Engineer: The target is a host attachment protein from Paracoccaceae, possibly just one domain of it: MVREGMKTRRNMILVAAERDLRLLVADGSDEPIKELRHVRAADLDRAASDGLRLGRFPKLIADFVESEWRKGGYDRLTLVAGAQMLRDMRQELPDRLRDRIAAVLDREMIDRPLRDIAGQLRAVHAI

The starting binder is a nanobody, numbered sequentially rather than by an antibody scheme: QVQLVESGGGLVQAGDSLTLSCAASGRTSFLLTIGWFRQHPGKEREFVASINWWTGKTYYADSVKGRFTISRDDVKNMVYLQMNSLKPEDTAVYYCAAGPLAVRRLTADDYDYWGQGTQVTVSS

Modelled complex:
Amino acid sequence: MVREGMKTRRNMILVAAERDLRLLVADGSDEPIKELRHVRAADLDRAASDGLRLGRFPKLIADFVESEWRKGGYDRLTLVAGAQMLRDMRQELPDRLRDRIAAVLDREMIDRPLRDIAGQLRAVHAI
Amino acid sequence: QVQLVESGGGLVQAGDSLTLSCAASGRTSFLLTIGWFRQHPGKEREFVASINWWTGKTYYADSVKGRFTISRDDVKNMVYLQMNSLKPEDTAVYYCAAGPLAVRRLTADDYDYWGQGTQVTVSS
Repeated sequence: MVREGMKTRRNMILVAAERDLRLLVADGSDEPIKELRHVRAADLDRAASDGLRLGRFPKLIADFVESEWRKGGYDRLTLVAGAQMLRDMRQELPDRLRDRIAAVLDREMIDRPLRDIAGQLRAVHAI
Repeated sequence: QVQLVESGGGLVQAGDSLTLSCAASGRTSFLLTIGWFRQHPGKEREFVASINWWTGKTYYADSVKGRFTISRDDVKNMVYLQMNSLKPEDTAVYYCAAGPLAVRRLTADDYDYWGQGTQVTVSS
């Protein structure tokens, strides 16, 4: 029995560091991963335009992820970040997104090429 | 990097209860799933139960469902396996395992870190 829905669904992959994030996607094809966005903390804060940004960067990331998630097509979330960021994201992500986390990777990979990130994710079977 | 230490094994009689503990230490921030496997003599390790460390959701092998309960203590970085109504067939070395994947009823290959094991023996 072929699981067609799982092959066409998108895995949102968030690579986060202290001051920036990269939004990647894997859709289950032979293509490994594709980078959609590379965003700095300052850009997220400025993009709010309402001037009411009181939280730490993990809060800004959580809001960004929720906004991107609502654009649709994702069935799971994978997190790649260092230990402190993962702890902070655990606290800041809303329950509905936490329920969709399929994998976490405690690695500082914000500056790594996509092939290296894909390699690490494959090594732990996250993609 | 991550150390897992099991405790609480021992010799009990059929029908007894026993609680196993798994203490996790070191770089635990990326552990998403912690589970228990068991290995009967001459057999492959088999899945017993798992818990999602972030959400608390639990999964059980059919052979233990209703008798075993897995739980966690975030403050102590502990995972427990409460084993009730033990049967001689439950006799095995029990291993704690952990990894970065959100998994349900998976093979041993899906877990990256393993404890040394604790013996549980259930006599008739």

Where does it sit?

Analyst: On a strand of the target running through Val104 to Asp106, and on neighbouring helices and loops. The binder's CDR1 lies by Asp106, its CDR2 reaches toward Leu79 and Arg90, and its CDR3 makes backbone hydrogen bonds with the target's Ala102 and Val104. All structures and outcomes here are computed predictions, untested by experiment.

Engineer: The first mutant has arginine in place of Trp54 in CDR2 and valine in place of Pro100 in CDR3. The tryptophan rests on the target's Leu79, Arg90, Ile101 and Val104, and the proline meets Val104.

Analyst: It is predicted to bind more weakly than the start, and its placement is uncertain. A positive charge probably suits that oily patch beside the target's Arg90 poorly, though the valine may share the blame.

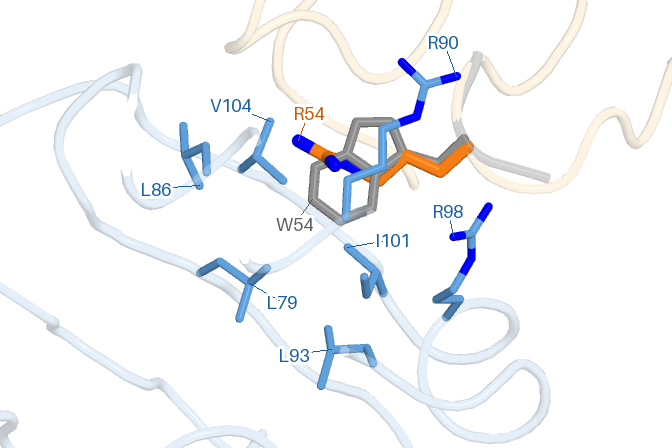
Arginine at 54, overlaid on the starting pose near the target's Leu79, Arg90 and Val104, with old side chains gray, new ones orange and target residues blue. Throughout, dashed lines are the polar contacts of just the one model drawn; a bond that most other predictions lack is treated as absent in the text.

Engineer: What about alanine in place of Ser29 and serine in place of Phe30, in CDR1? Ser29 touches the target's Ala83 and hydrogen-bonds to Asp106, which Phe30 also touches.

Analyst: The pair is predicted to be very helpful and becomes the current lead. Ala29 sits against the target's Ala83, Leu86 and Asp106, and Ser30 against Leu105 and Asp106. A methyl group may suit the nonpolar helix face, and serine the acidic neighbour, but their contributions can't be separated.

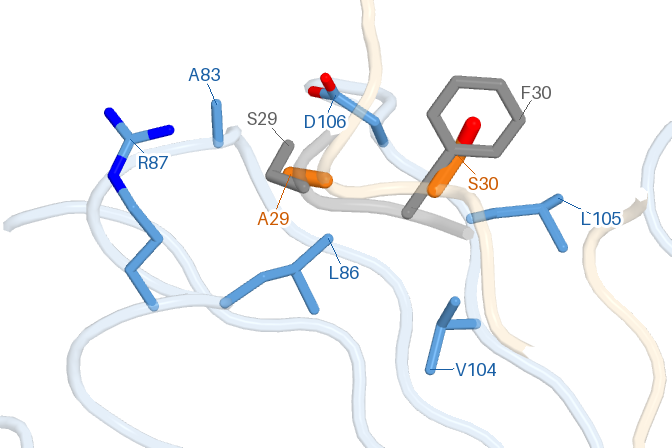
Alanine at 29 and serine at 30 near the target's Ala83, Leu86 and Asp106.

Engineer: Next is threonine in place of Gly99 with serine in place of Asp109. Neither CDR3 residue has a stable contact with the target.

Analyst: Predicted binding is tighter, so both changes join the current lead. The new residues make no lasting contact either, leaving the gain unexplained by the interface.

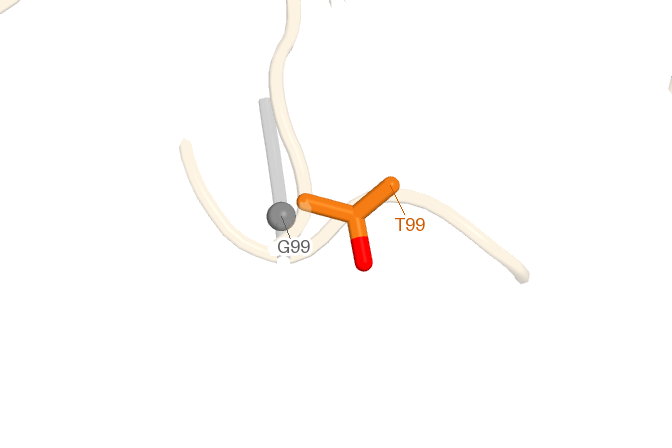
Threonine at 99, with no target residue close enough to draw.

Engineer: And tyrosine in place of Leu32 with phenylalanine in place of Trp54? Leu32, in CDR1, touches the target's Ile101 and Ala103. Trp54 now spans its Leu79, Leu86, Met89, Arg90, Arg98, Ile101 and Val104.

Analyst: This mutant is predicted to bind much more weakly than the current lead, with no reliable pose. Enlarging one side chain while shrinking the other could spoil the fit around the target's Ile101.

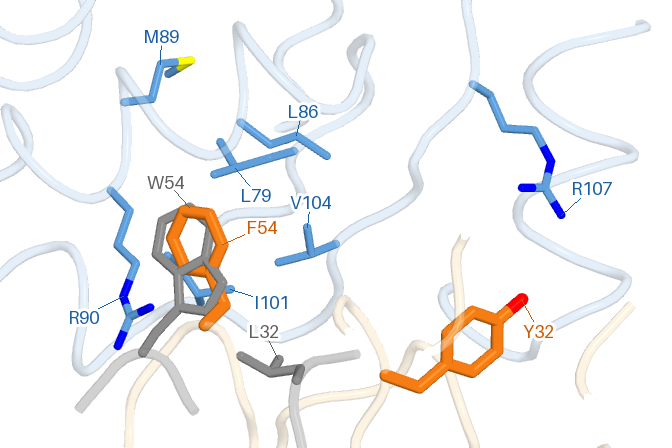
Tyrosine at 32 and phenylalanine at 54 near the target's Leu79, Ile101 and Val104.

Engineer: Suppose tyrosine in place of Leu32 comes with asparagine in place of Lys57. That CDR2 lysine forms a salt bridge with the target's Asp99.

Analyst: The combination is predicted to be very harmful. Tyr32 hydrogen-bonds to the backbone of the target's Ile101 and touches Val104, but leaves Ala103. Asn57 loses the salt bridge, and the binder's Arg72 approaches the target's like-charged Arg90. These costs seem to outweigh the new hydrogen bonds, including one from the binder's Trp53 backbone to Arg90.

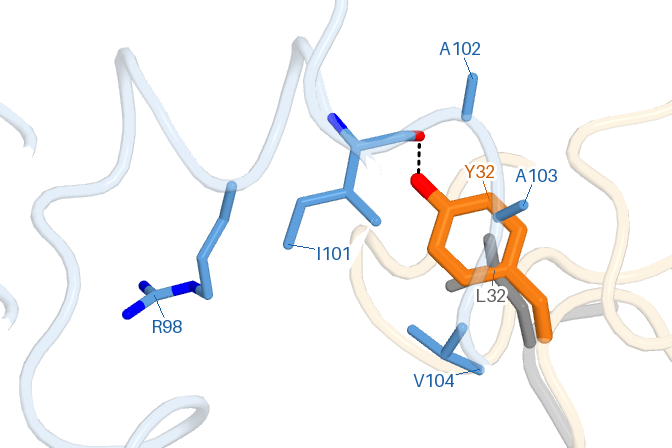
Tyrosine at 32 beside the target's Ile101, Ala103 and Val104.

Engineer: How about tryptophan in place of Leu32 and alanine in place of Pro100? The leucine covers the target's Ile101 and Ala103, while the proline touches Val124 and shares a backbone hydrogen bond with Val104.

Analyst: Much weaker binding is predicted, and no convincing arrangement emerges. Tryptophan may be too bulky here, and losing proline may loosen CDR3.

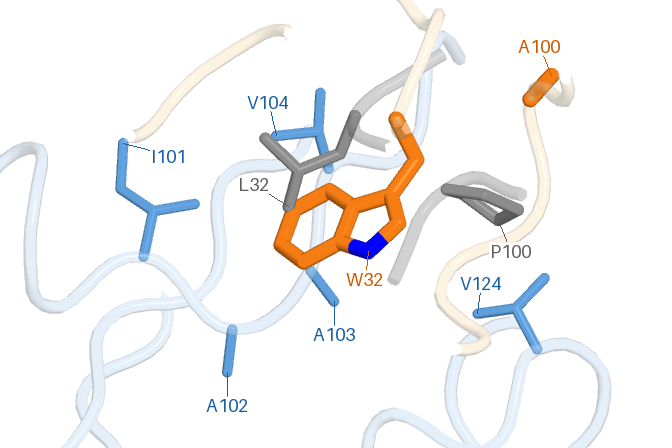
Tryptophan at 32 and alanine at 100 near the target's Ile101, Val104 and Val124.

Engineer: Take proline in place of Ser30 and the smaller valine in place of Leu32. In the current lead, Ser30 hydrogen-bonds to the backbone of the target's Asp106.

Analyst: Together they are predicted to be very harmful. Pro30, which cannot donate a hydrogen bond, loses contact, and the binder's Arg27 also gives up its bond to that backbone. Val32 touches the target's Ala103 and Val104 but misses Ile101. CDR1 appears to have slipped.

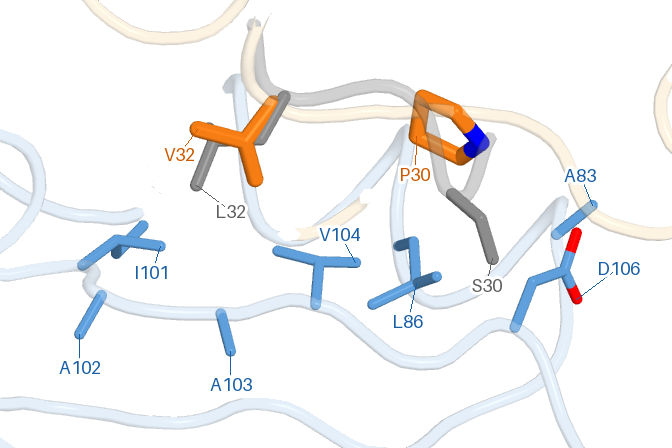
Proline at 30 and valine at 32 near the target's Ala103, Val104 and Asp106.

Engineer: What of glycine in place of Leu106 and threonine in place of Asp112? Both are in the binder's CDR3, without steady target contacts.

Analyst: This mutant is predicted to bind more tightly and takes over as the current lead. Neither replacement engages the target. An effect on loop shape is conceivable, but the contacts offer no explanation.

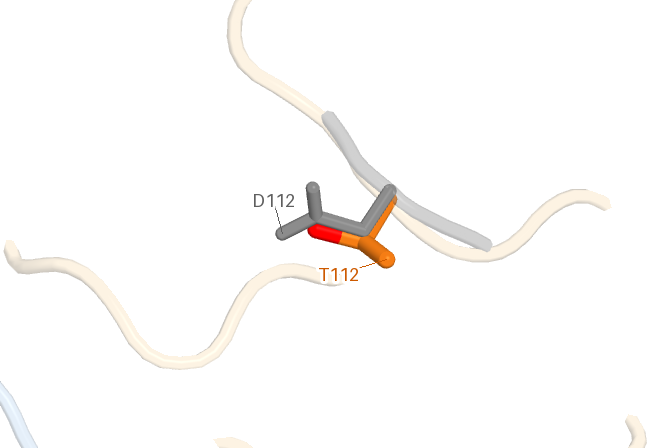
Threonine at 112, with no target residue within drawing range.

Engineer: Now put tyrosine in place of both Ser30 and Leu32, which meet the target at Asp106 and at Ile101 and Ala103, respectively.

Analyst: Predicted binding falls sharply, and the nanobody's position is in doubt. Two large rings may crowd CDR1 away from the target's strand.

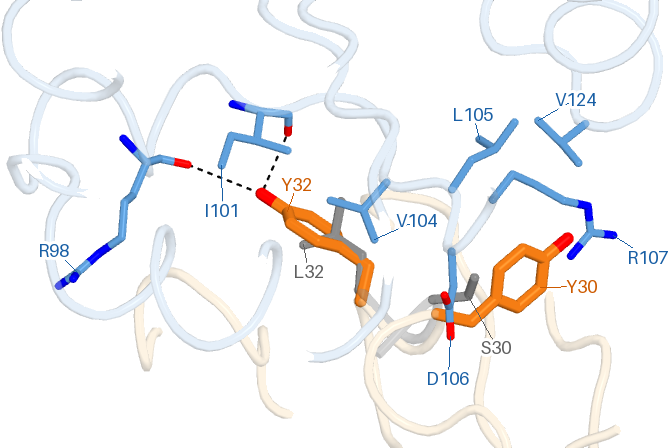
Tyrosines at 30 and 32 near the target's Ile101, Val104 and Asp106.

Engineer: Then phenylalanine in place of Trp54, with methionine in place of Ala102 in CDR3? Trp54 covers the helix-and-strand patch, and the binder's Ala102 pairs backbones with the target's own Ala102.

Analyst: That is predicted to be harmful. Met102 keeps the backbone bond, but Phe54 no longer reaches the target's Leu86, Met89 or Arg98. The smaller ring's reduced coverage is a plausible cause.

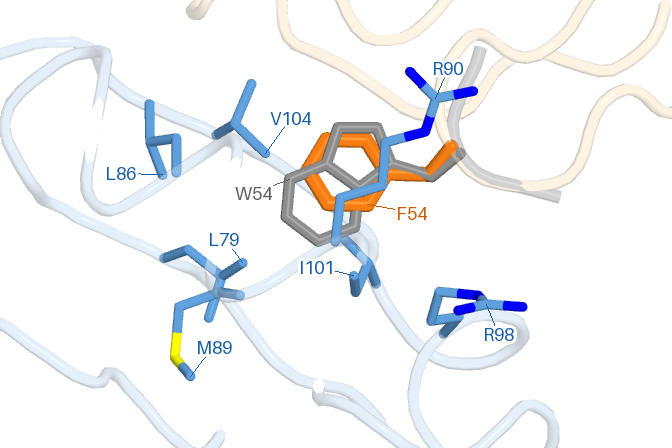
Phenylalanine at 54 with the target's Leu79, Leu86, Met89 and Arg98.

Engineer: Consider valine in place of Ala29 and methionine in place of Leu101. Ala29 touches the target's Ala83, Leu86 and Asp106, and Leu101, in CDR3, lies on its His125 and Ala126.

Analyst: The mutant is predicted to bind far more weakly. Both positions keep their partners, and Met101 adds the target's Val124. However, the binder's Ser30 loses its hydrogen bond and Trp54 leaves the target's Met89, so the extra bulk may nudge neighbours out of position.

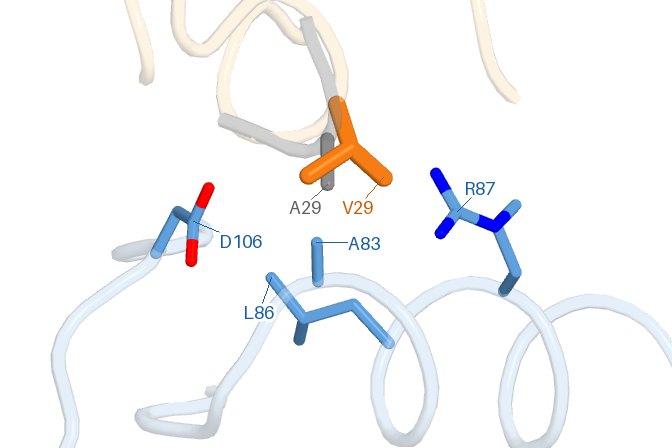
Valine at 29 beside the target's Ala83, Leu86 and Asp106.

Engineer: What happens with aspartate in place of Leu101 and leucine in place of Ala102? These binder residues meet the target's His125 and Ala126, and its Ala102, respectively.

Analyst: They are predicted to do considerable harm. Asp101 has no stable partner, and Leu102 only grazes the target's Ile101. Both CDR3 backbone bonds disappear, as do the contacts of the binder's Leu32. Putting a charge where leucine packed, beside a bulkier neighbour, may peel the loop away.

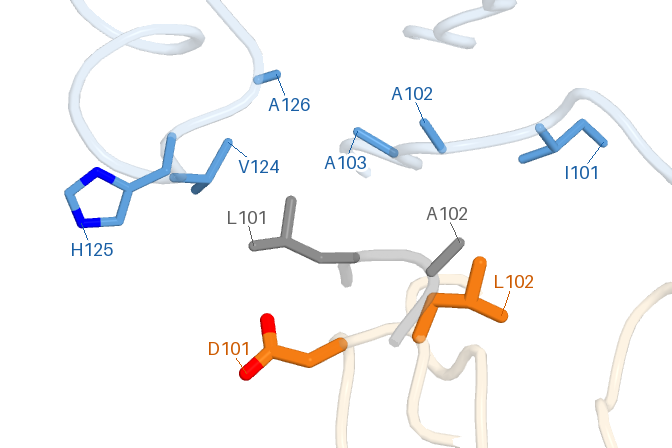
Aspartate at 101 and leucine at 102 near the target's Ala102, His125 and Ala126.

Engineer: And phenylalanine in place of Leu32 with valine in place of Leu101? The first leucine touches the target's Ile101 and Ala103, the second His125 and Ala126.

Analyst: Weaker binding is predicted. Phe32 trades the target's Ala103 for Val104, Val101 reaches only its Val124, and the binder's Trp54 loses the target's Leu86. Both replacements are hydrophobic, so shape probably matters too.

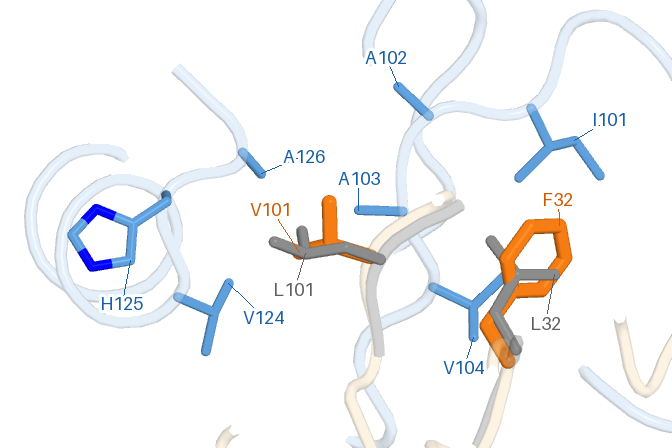
Phenylalanine at 32 and valine at 101 near the target's Ile101, Val104 and Val124.

Engineer: Another mutant has valine in place of Ala29 and isoleucine in place of Trp54. Both original residues touch the target's Leu86, at the edge of the tryptophan's broad patch.

Analyst: It is predicted to bind much more weakly. Val29 loses the target's Asp106, and Ile54 retains only Arg90, Arg98 and Ile101. The binder's Trp53 picks up the target's Leu86 and Arg87, which apparently cannot replace a flat ring reaching Leu79 and Val104.

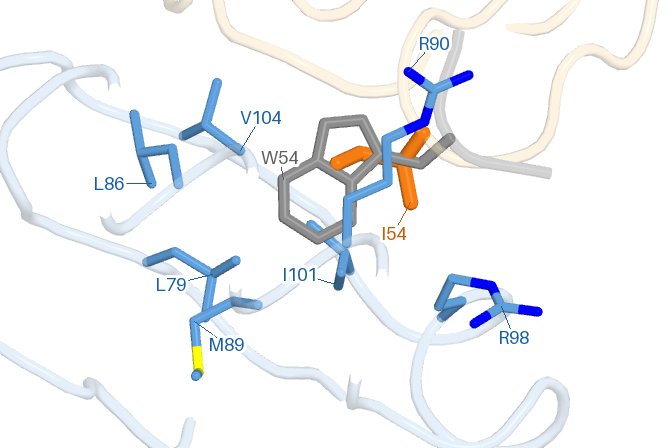
Isoleucine at 54 with the target's Leu79, Arg90, Ile101 and Val104.

Engineer: How does isoleucine in place of Arg27 fare with valine in place of Ala102, the backbone-pairing residue? Arg27, in CDR1, makes a salt bridge and a backbone contact with the target's Asp106, though it lies near Arg107.

Analyst: The pair is predicted to be strongly harmful. Val102 preserves the backbone pairing, while Ile27 merely rests against the target's Asp106. Losing the salt bridge and hydrogen bond likely costs more than escaping the nearby positive charge saves.

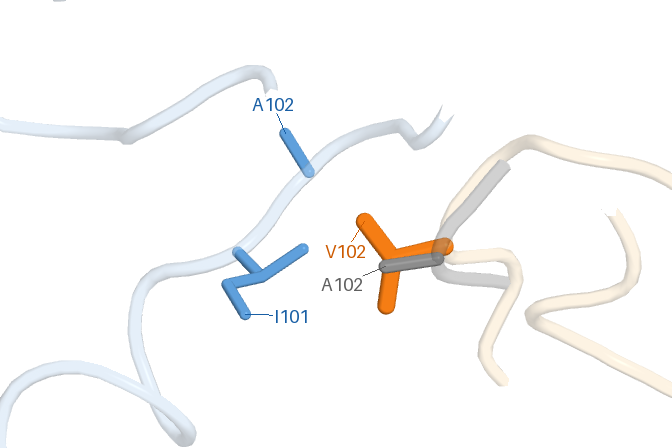
Valine at 102 beside the target's Ile101 and Ala102.

Engineer: What about serine back in place of Ala29, plus phenylalanine in place of Trp54? Both present residues contact the target's Leu86.

Analyst: A large loss of binding is predicted. Ser29 regains its hydrogen bond to the target's Asp106, but neither new residue touches Leu86, and Phe54 also misses Met89 and Arg98. Nonpolar packing on the helix seems worth more than that bond.

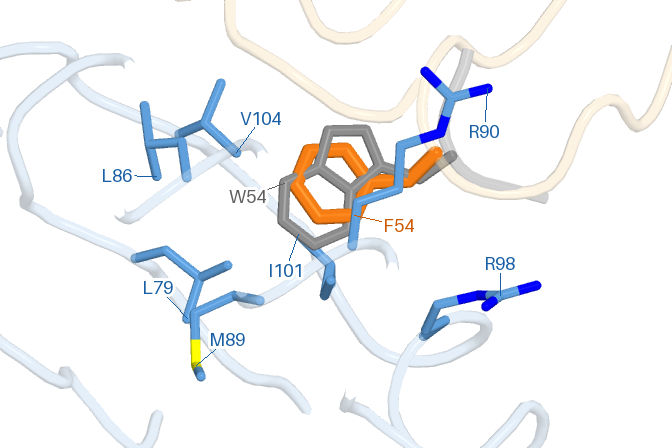
Phenylalanine at 54 near the target's Leu86, Met89 and Arg90.

Engineer: And phenylalanine in place of both Trp54, on the broad patch, and Leu101, on the target's His125 and Ala126?

Analyst: This is predicted to be very harmful. Phe101 adds the target's Ala103, but the binder's Pro100 loses Val124, and Phe54 again falls short of Leu86 and Met89. One ring may disturb CDR3 while the other underfills its site.

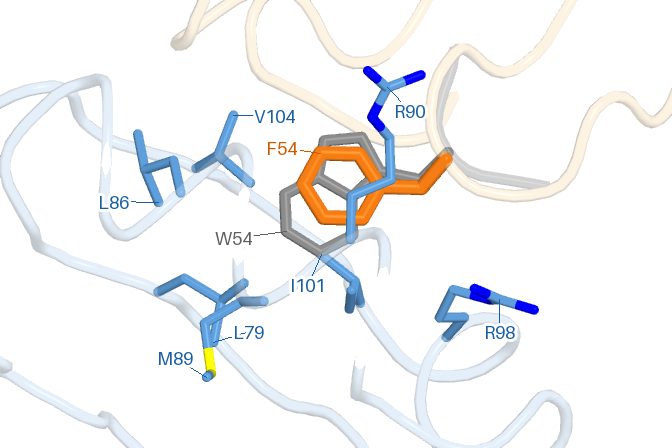
Phenylalanine at 54 among the target's Leu79, Arg90, Arg98 and Val104.

Engineer: Which design comes out best overall?

Analyst: The current lead, carrying Ala29, Ser30, Thr99, Gly106, Ser109 and Thr112. It is predicted to bind much more tightly than the start, with a confidently modelled interface: QVQLVESGGGLVQAGDSLTLSCAASGRTASLLTIGWFRQHPGKEREFVASINWWTGKTYYADSVKGRFTISRDDVKNMVYLQMNSLKPEDTAVYYCAATPLAVRRGTASDYTYWGQGTQVTVSS

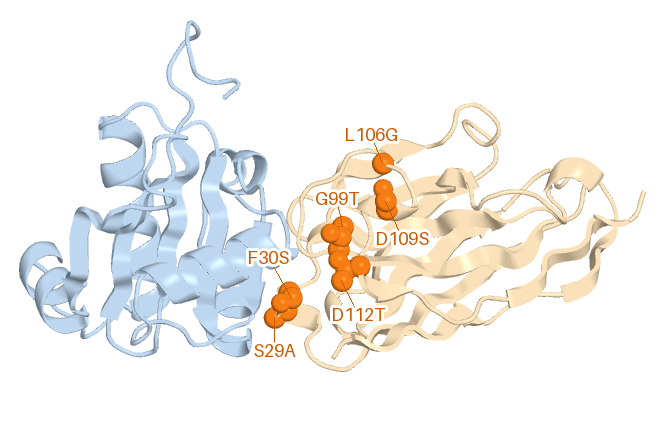
The final complex, with the target pale blue, the binder pale orange and side chains differing from the start as orange spheres.

Engineer: So what does this target want from a binder?

Analyst: The predictions favor tryptophan at binder position 54, spanning the target's Leu79, Leu86, Met89 and Val104, and leucines at 32 and 101, against its Ile101 and His125 respectively. They favor compact alanine at 29 and serine at 30, with Arg27 and Lys57 matching the target's Asp106 and Asp99. In CDR3, the binder's Pro100 and Ala102 supply the backbone pairing, and changes away from the interface can help for unclear reasons.

They argue against bulk at 29, 30 or 32, anything smaller at 54, charges on the nonpolar patches and giving up either salt bridge. Since every mutant carries two changes, each single-position preference remains an inference.